The target was large ribosomal subunit protein eL31 from Halobacterium salinarum, or possibly one domain of it. The binding site lay mostly on its strands and adjoining loops, where aromatic side chains sat among many acidic ones.

Target sequence: SASEFDDRFVTVPLRDVTKVPSHERAGEAMNIIRQHLAKQFAVDEDAVRLDPSINDAVWSEGNNNPPRKLRVHAGSFAEDGETVVEADYEG

Starting minibinder, 67 residues: DELERRFLELLRPYASPESARQMFNVFARNVGPRAVEIAREVLAEVKREGRVTRISIMKTFKRRLAQ

Here is the predicted structure of the unmutated complex.
């Protein structure tokens, strides 16, 4: 059932990384993840905090070979009257 | 009240008062007066697993509820 705390597991498709040169793909994957979570939680991208575990997962096979999708656990937290989204790698 | 105060004190290294109160509401709603006891157990578990963050605390708590 839905939690009153707005956290959830989110699968982020990363296929669009193939639209950039191969050596830019890991960085683009990080951009895609941030953008996806910002949209899912209706916040600015600047309000999305990605745990280092996500970066580790995206870069684990080097710059050219990010996974086709990544599952993350993300939740929103209140800070100074604003909403911050925090996410880490599932698993 | 006193349960909330103790919870916020426990979470002070990991979360702002505002987010800790948000987390308290979730813990207390699910485990009632055991909120602080359970939070201590969750923190111990998270510390053994890696980085202690607000999201890892909530993930571990939810995992325990599913058992």
């Amino acid at each position: 059932s839905a939690s009153e705390f707005d956290d959830r597991f989110v699968t982020v498709p990363l296929r669009d990384v193939t639209k950039v040169p191969s050596h830019e793909r890991a960085g683009e994957a990080m951009n895609i993840i941030r953008q996806h979570l910002a949209k899912q939680f209706a916040v600015d991208e600047d309000a999305v905090r990605l745990d280092p575990s996500i970066n580790d997962a995206v870069w684990s096979e080097g710059n050219n070979n990010p996974p086709r999708k990544l599952r993350v656990h993300a939740g929103s937290f209140a800070e100074d009257g604003e909403t911050v989204v925090e996410a880490d790698y599932e698993g | 009240d006193e349960l909330e105060r103790r919870f916020l004190e426990l979470l002070r290294p990991y979360a702002s008062p505002e987010s800790a109160r948000q987390m308290f509401n979730v813990f207390a709603r699910n485990v009632g007066p055991r909120a602080v006891e359970i939070a201590r157990e969750v923190l111990a578990e998270v510390k053994r697993e890696g980085r202690v963050t607000r999201i890892s605390i909530m993930k571990t708590f939810k995992r325990r509820l599913a058992q």

The binder met this surface mainly through helices 2 and 4. All structures and shifts in binding described here came from computation, not measurement.

## Mutant 1

R54->W replaced an arginine in binder helix 4 that lay against target F77 and formed salt bridges with target E79 and E86. The edit was predicted to be detrimental to binding relative to the starting design, which remained the running best. The tryptophan spread over target F5, G75, S76, F77 and E86, but the added surface apparently did not make up for the lost charge pairing.

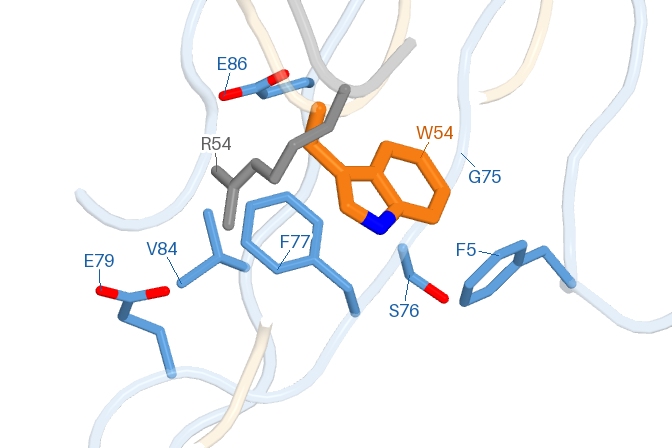
R54->W, with the old side chain in gray, the new one in orange and target residues, including F77, E79 and E86, in blue. The close-ups each come from a single predicted structure, whose polar contacts are dashed; the description keeps to bonds found in a majority of the models.

## Mutant 2

R29->K, R54->W and I55->R came together. Binder R29, in helix 2, had no lasting target contact, while I55, in helix 4, nestled against target H73, A74, F77, E86 and D88. Per the model, the combination severely impaired recognition, and it was dropped. The binder could not be placed reliably, leaving no contacts to interpret.

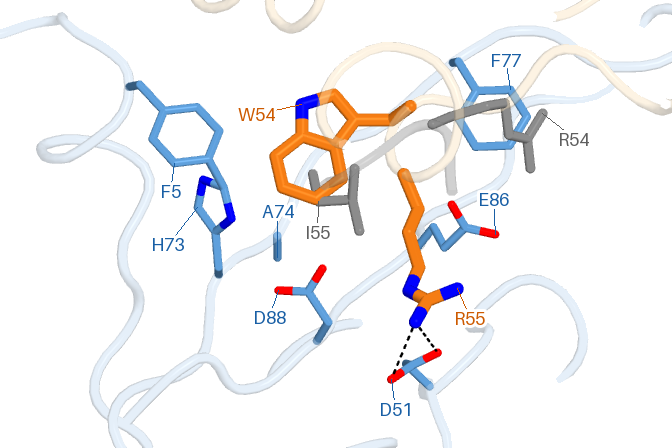
I55->R and R54->W, with target F5, H73, F77, E86 and D88.

## Mutant 3

K62->N shortened a helix 4 lysine that leaned on target D7 and paired with its charge. With the edit in place, the binder roughly matched the running best in predicted binding, and K62 was retained. The asparagine hydrogen-bonded to target D7, and binder M23 reached target F5, perhaps offsetting the lost salt bridge.

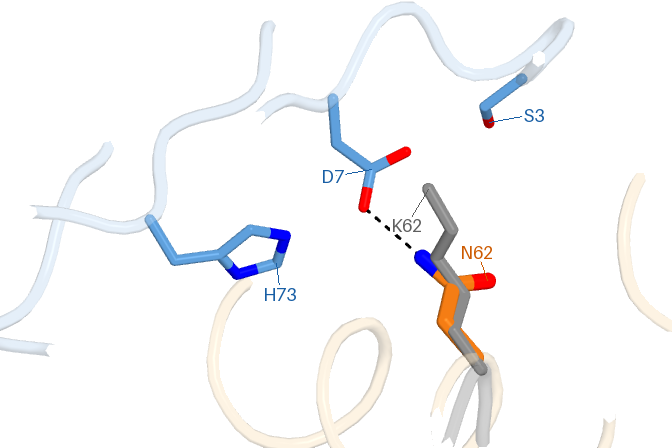
K62->N, with target S3, D7 and H73.

## Mutant 4

S19->A removed the hydroxyl from a helix 2 serine resting on target F77. The model expected binding to hold about level, and the edit was not adopted. Alanine still touched target F77, suggesting that this contact did not need the hydroxyl.

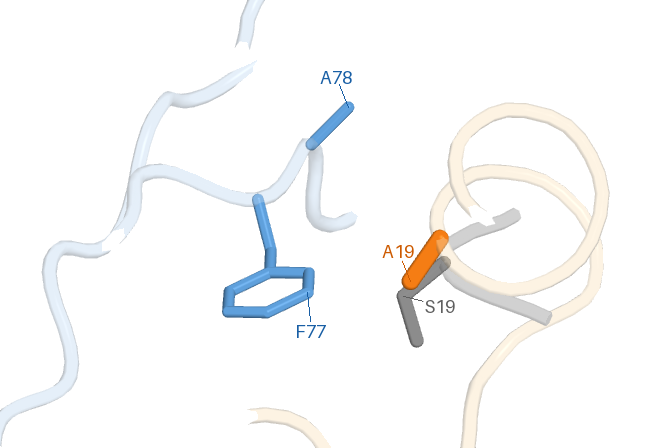
S19->A, with target F77 and A78.

## Mutant 5

R29->K and R54->W were combined with I55->T, which put a smaller, more polar residue where isoleucine had met target H73, A74 and F77. The set was predicted to be highly detrimental to binding and was discarded. No dependable binding arrangement emerged. Losing both the charge of binder R54 and some nonpolar surface of I55 may have been responsible.

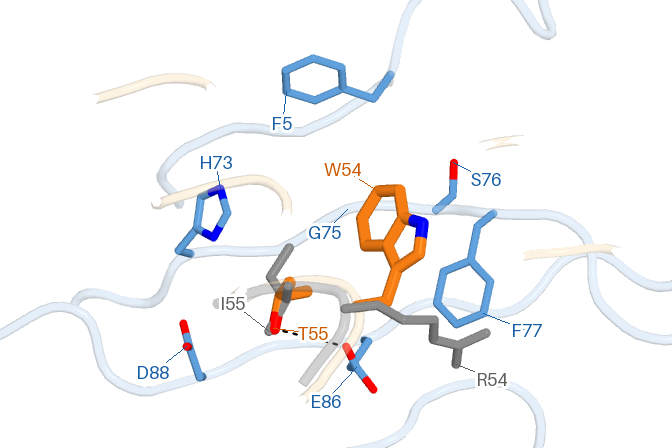
I55->T and R54->W, with target F5, H73, F77 and E86.

## Mutant 6

R54->Y, I55->R and S56->H changed consecutive residues of helix 4. The first two had contacted target F77 and E86, while the serine only grazed target D88. According to the model, recognition suffered greatly, so the starting design stayed. The binder's position was too uncertain for contacts to explain the loss.

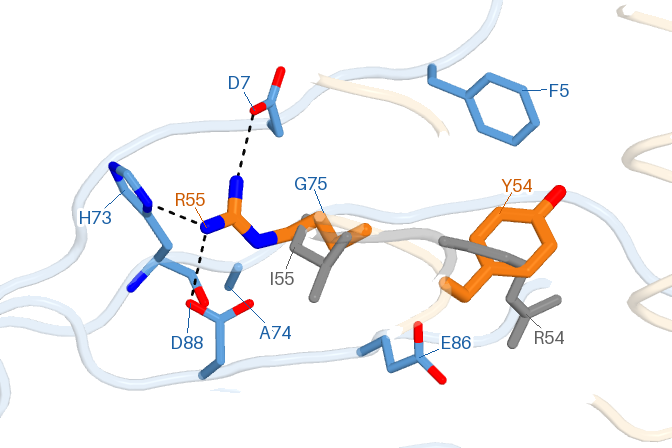
I55->R and R54->Y, with target F5, H73, E86 and D88.

## Mutant 7

S56->K lengthened that same serine at the edge of target D88 and gave it a positive charge. With lysine in place, the binder outperformed the running best in the prediction, and the edit was carried forward. Binder K56 formed salt bridges with target D51 and D88, while binder R54 and I55 gained backbone hydrogen bonds to target E86. The lysine probably helped by reaching acids that serine was too short to engage.

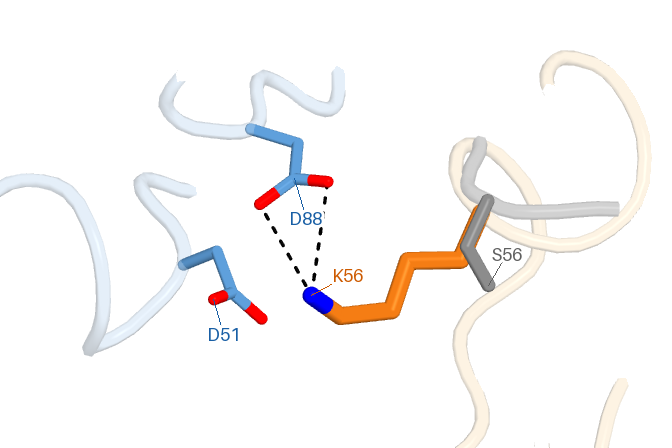
S56->K, with target D51 and D88.

## Mutant 8

I55->R was made alone, replacing an isoleucine that now sat against target H73, A74, F77, E86 and A87. The model expected binding to fall sharply, and I55 was kept. No trustworthy placement was found. A long, charged side chain probably fitted this close, partly aromatic patch poorly, despite the acids nearby.

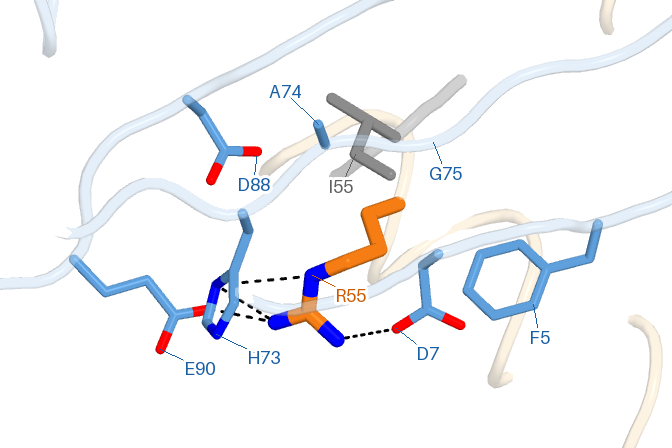
I55->R, with target F5, H73, A74, G75 and D88.

## Mutant 9

I55->N offered the same patch a polar residue of similar size. Relative to the running best, it was predicted to be detrimental to binding and was rejected. Asparagine still touched target H73 and F77 and hydrogen-bonded to the backbone of target H73, G75 and E86, but binder K56 lost its salt bridge to target D51. The new bonds likely did not repay the cost of taking an amide out of water and giving up hydrophobic contact.

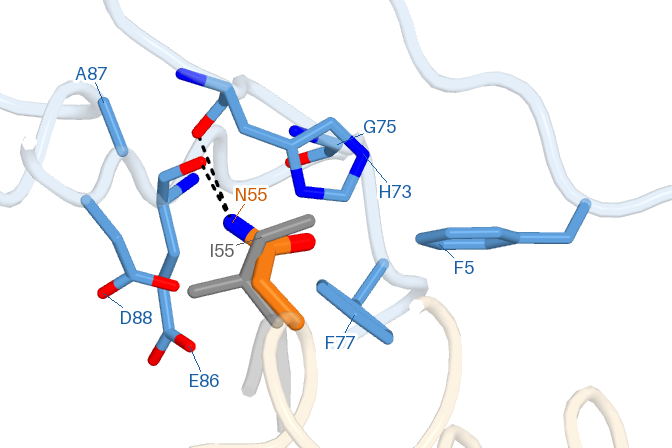
I55->N, with target H73, G75, F77 and E86.

## Mutant 10

V26->N replaced a helix 2 valine that rested against target F5. Per the model, recognition probably stayed intact, and the running best was unchanged. Asparagine only skimmed target F5, while binder Q22 picked up contacts with target E4 and F77. Either the valine contributed little or those contacts compensated.

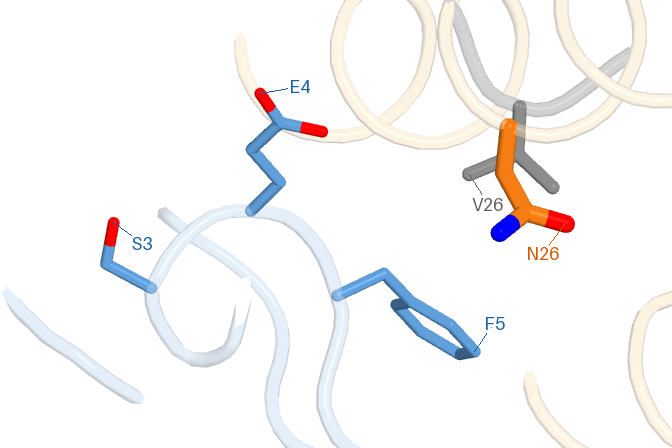
V26->N, with target S3, E4 and F5.

## Mutant 11

I55->Y put a large aromatic ring where isoleucine met target H73, A74 and F77. With tyrosine in place, the modelled binder fell far short of the running best and was set aside. Its orientation on the target was unresolved, but the ring was plausibly too bulky for the space.

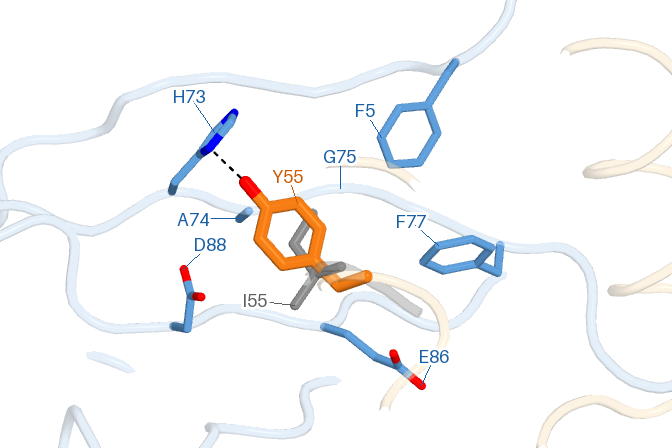
I55->Y, with target F5, H73, A74, F77 and E86.

## Mutant 12

S19->V replaced the helix 2 serine that touched target F77 and shared a backbone hydrogen bond with target A78. The model expected binding to rise, and this mutant became the running best. Valine gave up that bond but lay against both target F77 and E79, and binder S16 gained a hydrogen bond to target E79. The branched, nonpolar side chain probably filled space that serine and alanine left open.

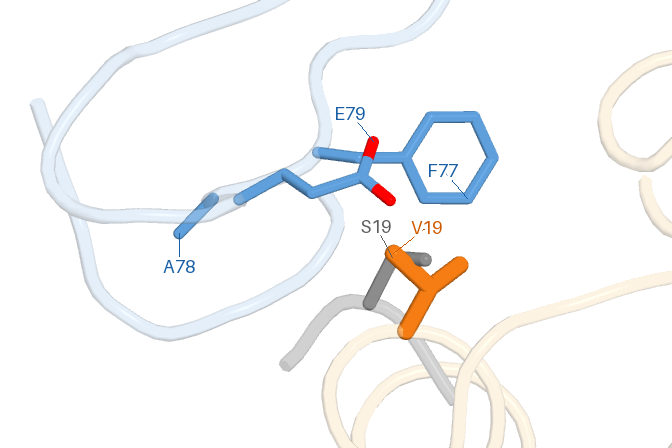
S19->V, with target F77, A78 and E79.

## Mutant 13

K56->S removed the lysine bridging target D51 and D88. The reversion was predicted to be detrimental to binding, so K56 stayed. Serine made only glancing contact with target D88, supporting the idea that the salt bridges still mattered alongside binder V19.

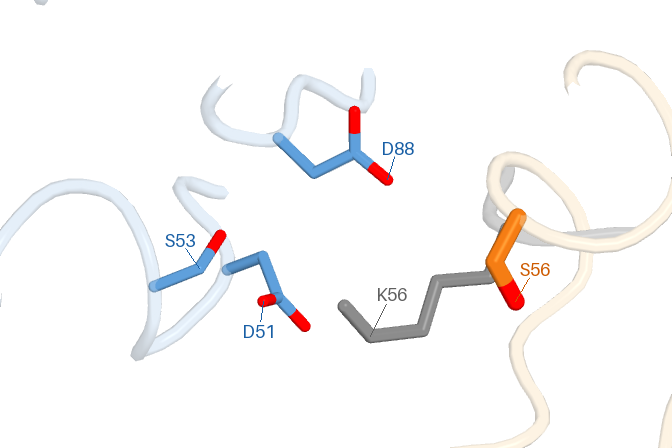
K56->S, with target D51, S53 and D88.

## Mutant 14

P17->D changed a helix 2 proline with no regular target contact. It came with V19->S, at target F77 and E79, and K56->S, at target D51 and D88. Per the model, the set greatly impaired recognition, and it was dropped.

The aspartate found no stable partner. Binder position 19 lost its contact with target E79, position 56 lost its salt bridges, and binder R54 no longer paired with target E79. Undoing two favorable edits probably explained much of the decline, but the share due to P17->D was unknown.

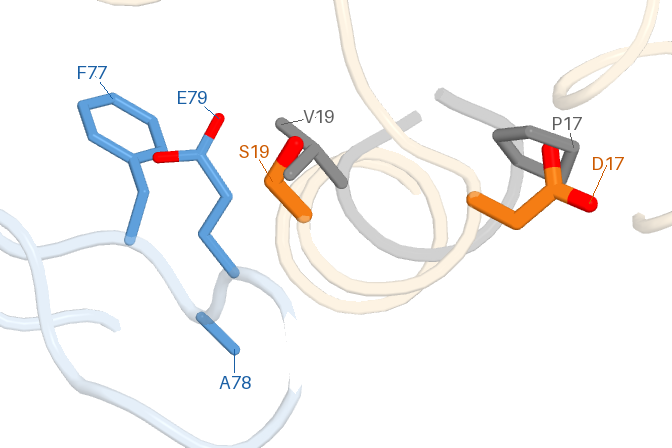
V19->S and P17->D, with target F77, A78 and E79.

## Mutant 15

P17->E put a longer acid at the same unengaged position, again with V19->S and K56->S. With these in place, the binder was predicted to underperform the running best by a wide margin, and none was kept. The glutamate did not engage the target, binder S19 regained its backbone bond to target A78 without resting on target F77, and binder S56 scarcely reached target D88. The reversions again offered a likely explanation.

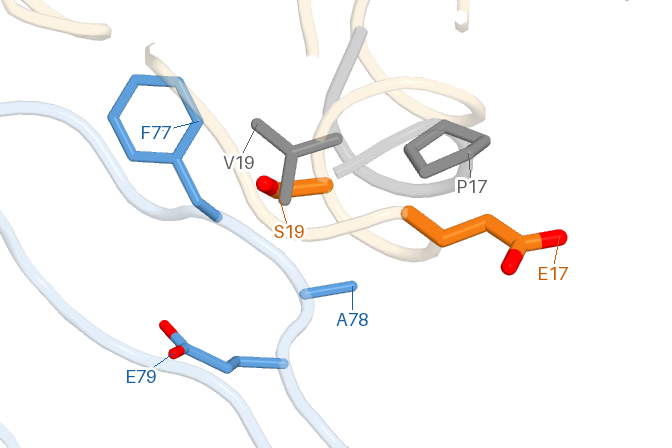
V19->S and P17->E, with target F77, A78 and E79.

## Mutant 16

E18->R, R29->Q and K59->S spanned both interface helices. Binder E18 had touched target E79 and the backbone of target D80, and binder R29 had brushed target E4. Binder K59 had lain against target H73, bonded to the backbone of target Y89 and paired with target D88 and E90. The model expected binding to fall steeply, and the set was rejected.

The binder shifted on the target. Its R18 formed a salt bridge with target D80 and its Q29 hydrogen-bonded to target E4, but its S59 made only faint contacts. Losing the lysine's network was a plausible cause, although no mutant isolated it.

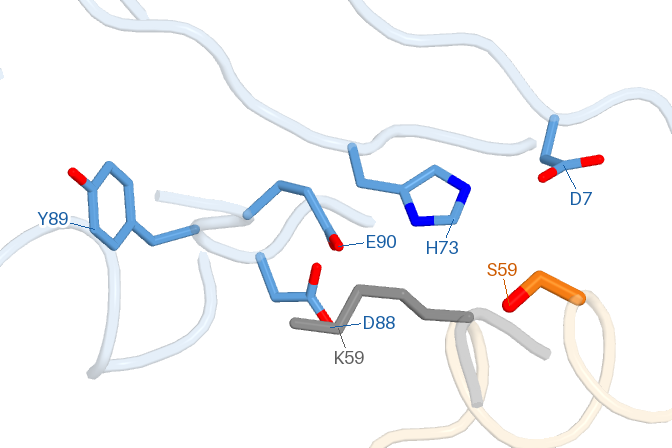
K59->S, with target H73, D88, Y89 and E90.

## Mutant 17

K62->N returned in a binder whose lysine now touched target F9 as well as pairing with target D7. It was predicted to be detrimental to binding here and was not adopted. Asparagine again hydrogen-bonded to target D7, but the contact with target F9 disappeared, as did the bond from binder S16 to target E79. Those losses may explain why a previously neutral edit now carried a cost.

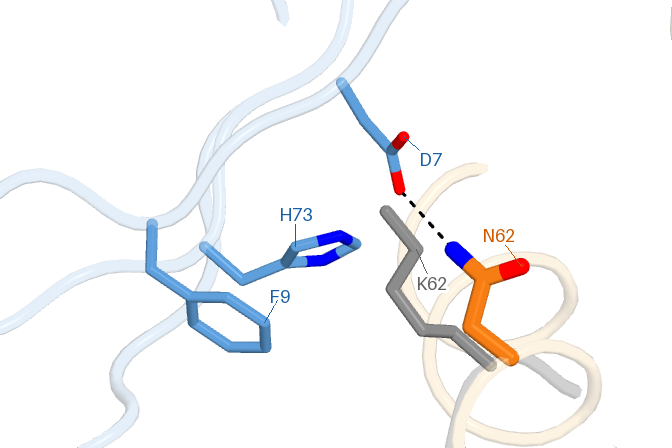
K62->N, with target D7, F9 and H73.

## Mutant 18

F24->W, T53->S and K62->I came together. Binder F24, in helix 2, had no persistent target contact, binder T53, in a loop, grazed target D51, and binder K62 engaged target D7 and F9. Per the model, the combination probably enhanced recognition, and all three edits were carried forward.

The tryptophan stayed off the interface, the serine still only grazed target D51, and the isoleucine rested on target D7 without a salt bridge. Binder R54 and K59 settled against target E86 and D88, respectively. These contacts did not clearly explain the gain, and no single edit could be credited.

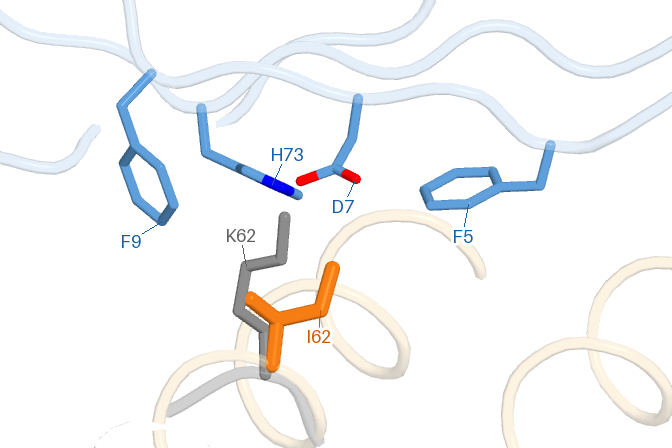
K62->I, with target F5, D7, F9 and H73.

## Mutant 19

V19->A trimmed the valine lying against target F77 and E79, while V46->L in helix 3 and T60->A in helix 4 changed residues without sustained target contact. With these edits, the binder underperformed the running best in the prediction and was not kept. Alanine touched target F77 and made a backbone bond to target A78, but no longer reached target E79. This fitted a preference for valine's bulk, though the other edits may have contributed.

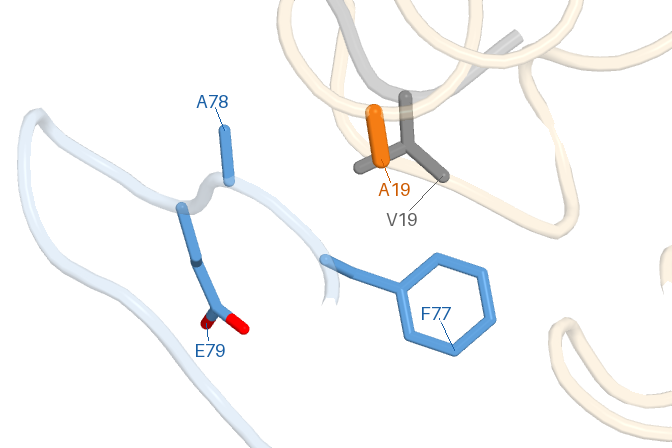
V19->A, with target F77, A78 and E79.

## The overall best and its interface

Mutant 18 was the overall best, carrying S19->V, F24->W, T53->S, S56->K and K62->I. It was predicted to bind far better than the starting design, and its interface was modelled with confidence.

Final sequence: DELERRFLELLRPYASPEVARQMWNVFARNVGPRAVEIAREVLAEVKREGRVSRIKIMKTFIRRLAQ

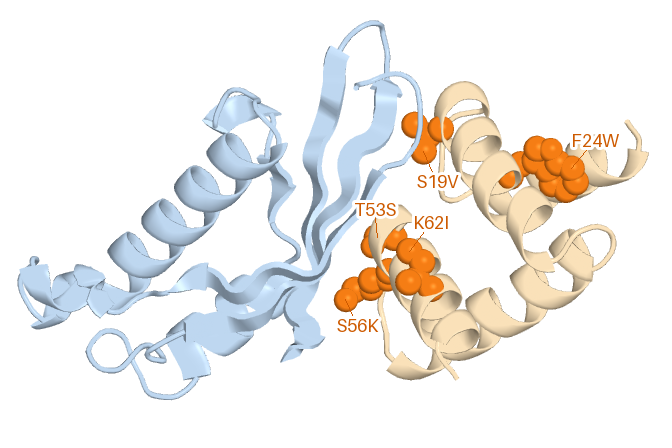
The whole final complex, with the target in pale blue, the binder in pale orange and side chains that differ from the start as orange spheres.

The predictions favored a binder that covered the target's aromatic patch with medium-sized nonpolar side chains and met the surrounding acids with long, positive ones. In the final complex, binder V19, V26, I55 and M58 together covered target F5 and F77. Isoleucine was preferred at binder position 55 and valine at 19, while position 26 tolerated asparagine.

Around that patch, binder R54 paired with target E79 and E86, binder K56 with target D51 and D88, binder K59 with target D88 and E90, and binder R63 with target E90. Single edits supported the binder's R54 and K56, whereas its K59 was changed only in combination and its R63 was never varied. Binder position 62 could do without a charge, at least as isoleucine alongside W24 and S53.

The predictions argued against charged, polar or bulky aromatic residues at binder position 55, against shrinking V19, and against trading the positive side chains at 54, 56 and probably 59 for ones that could not pair with the target's acids.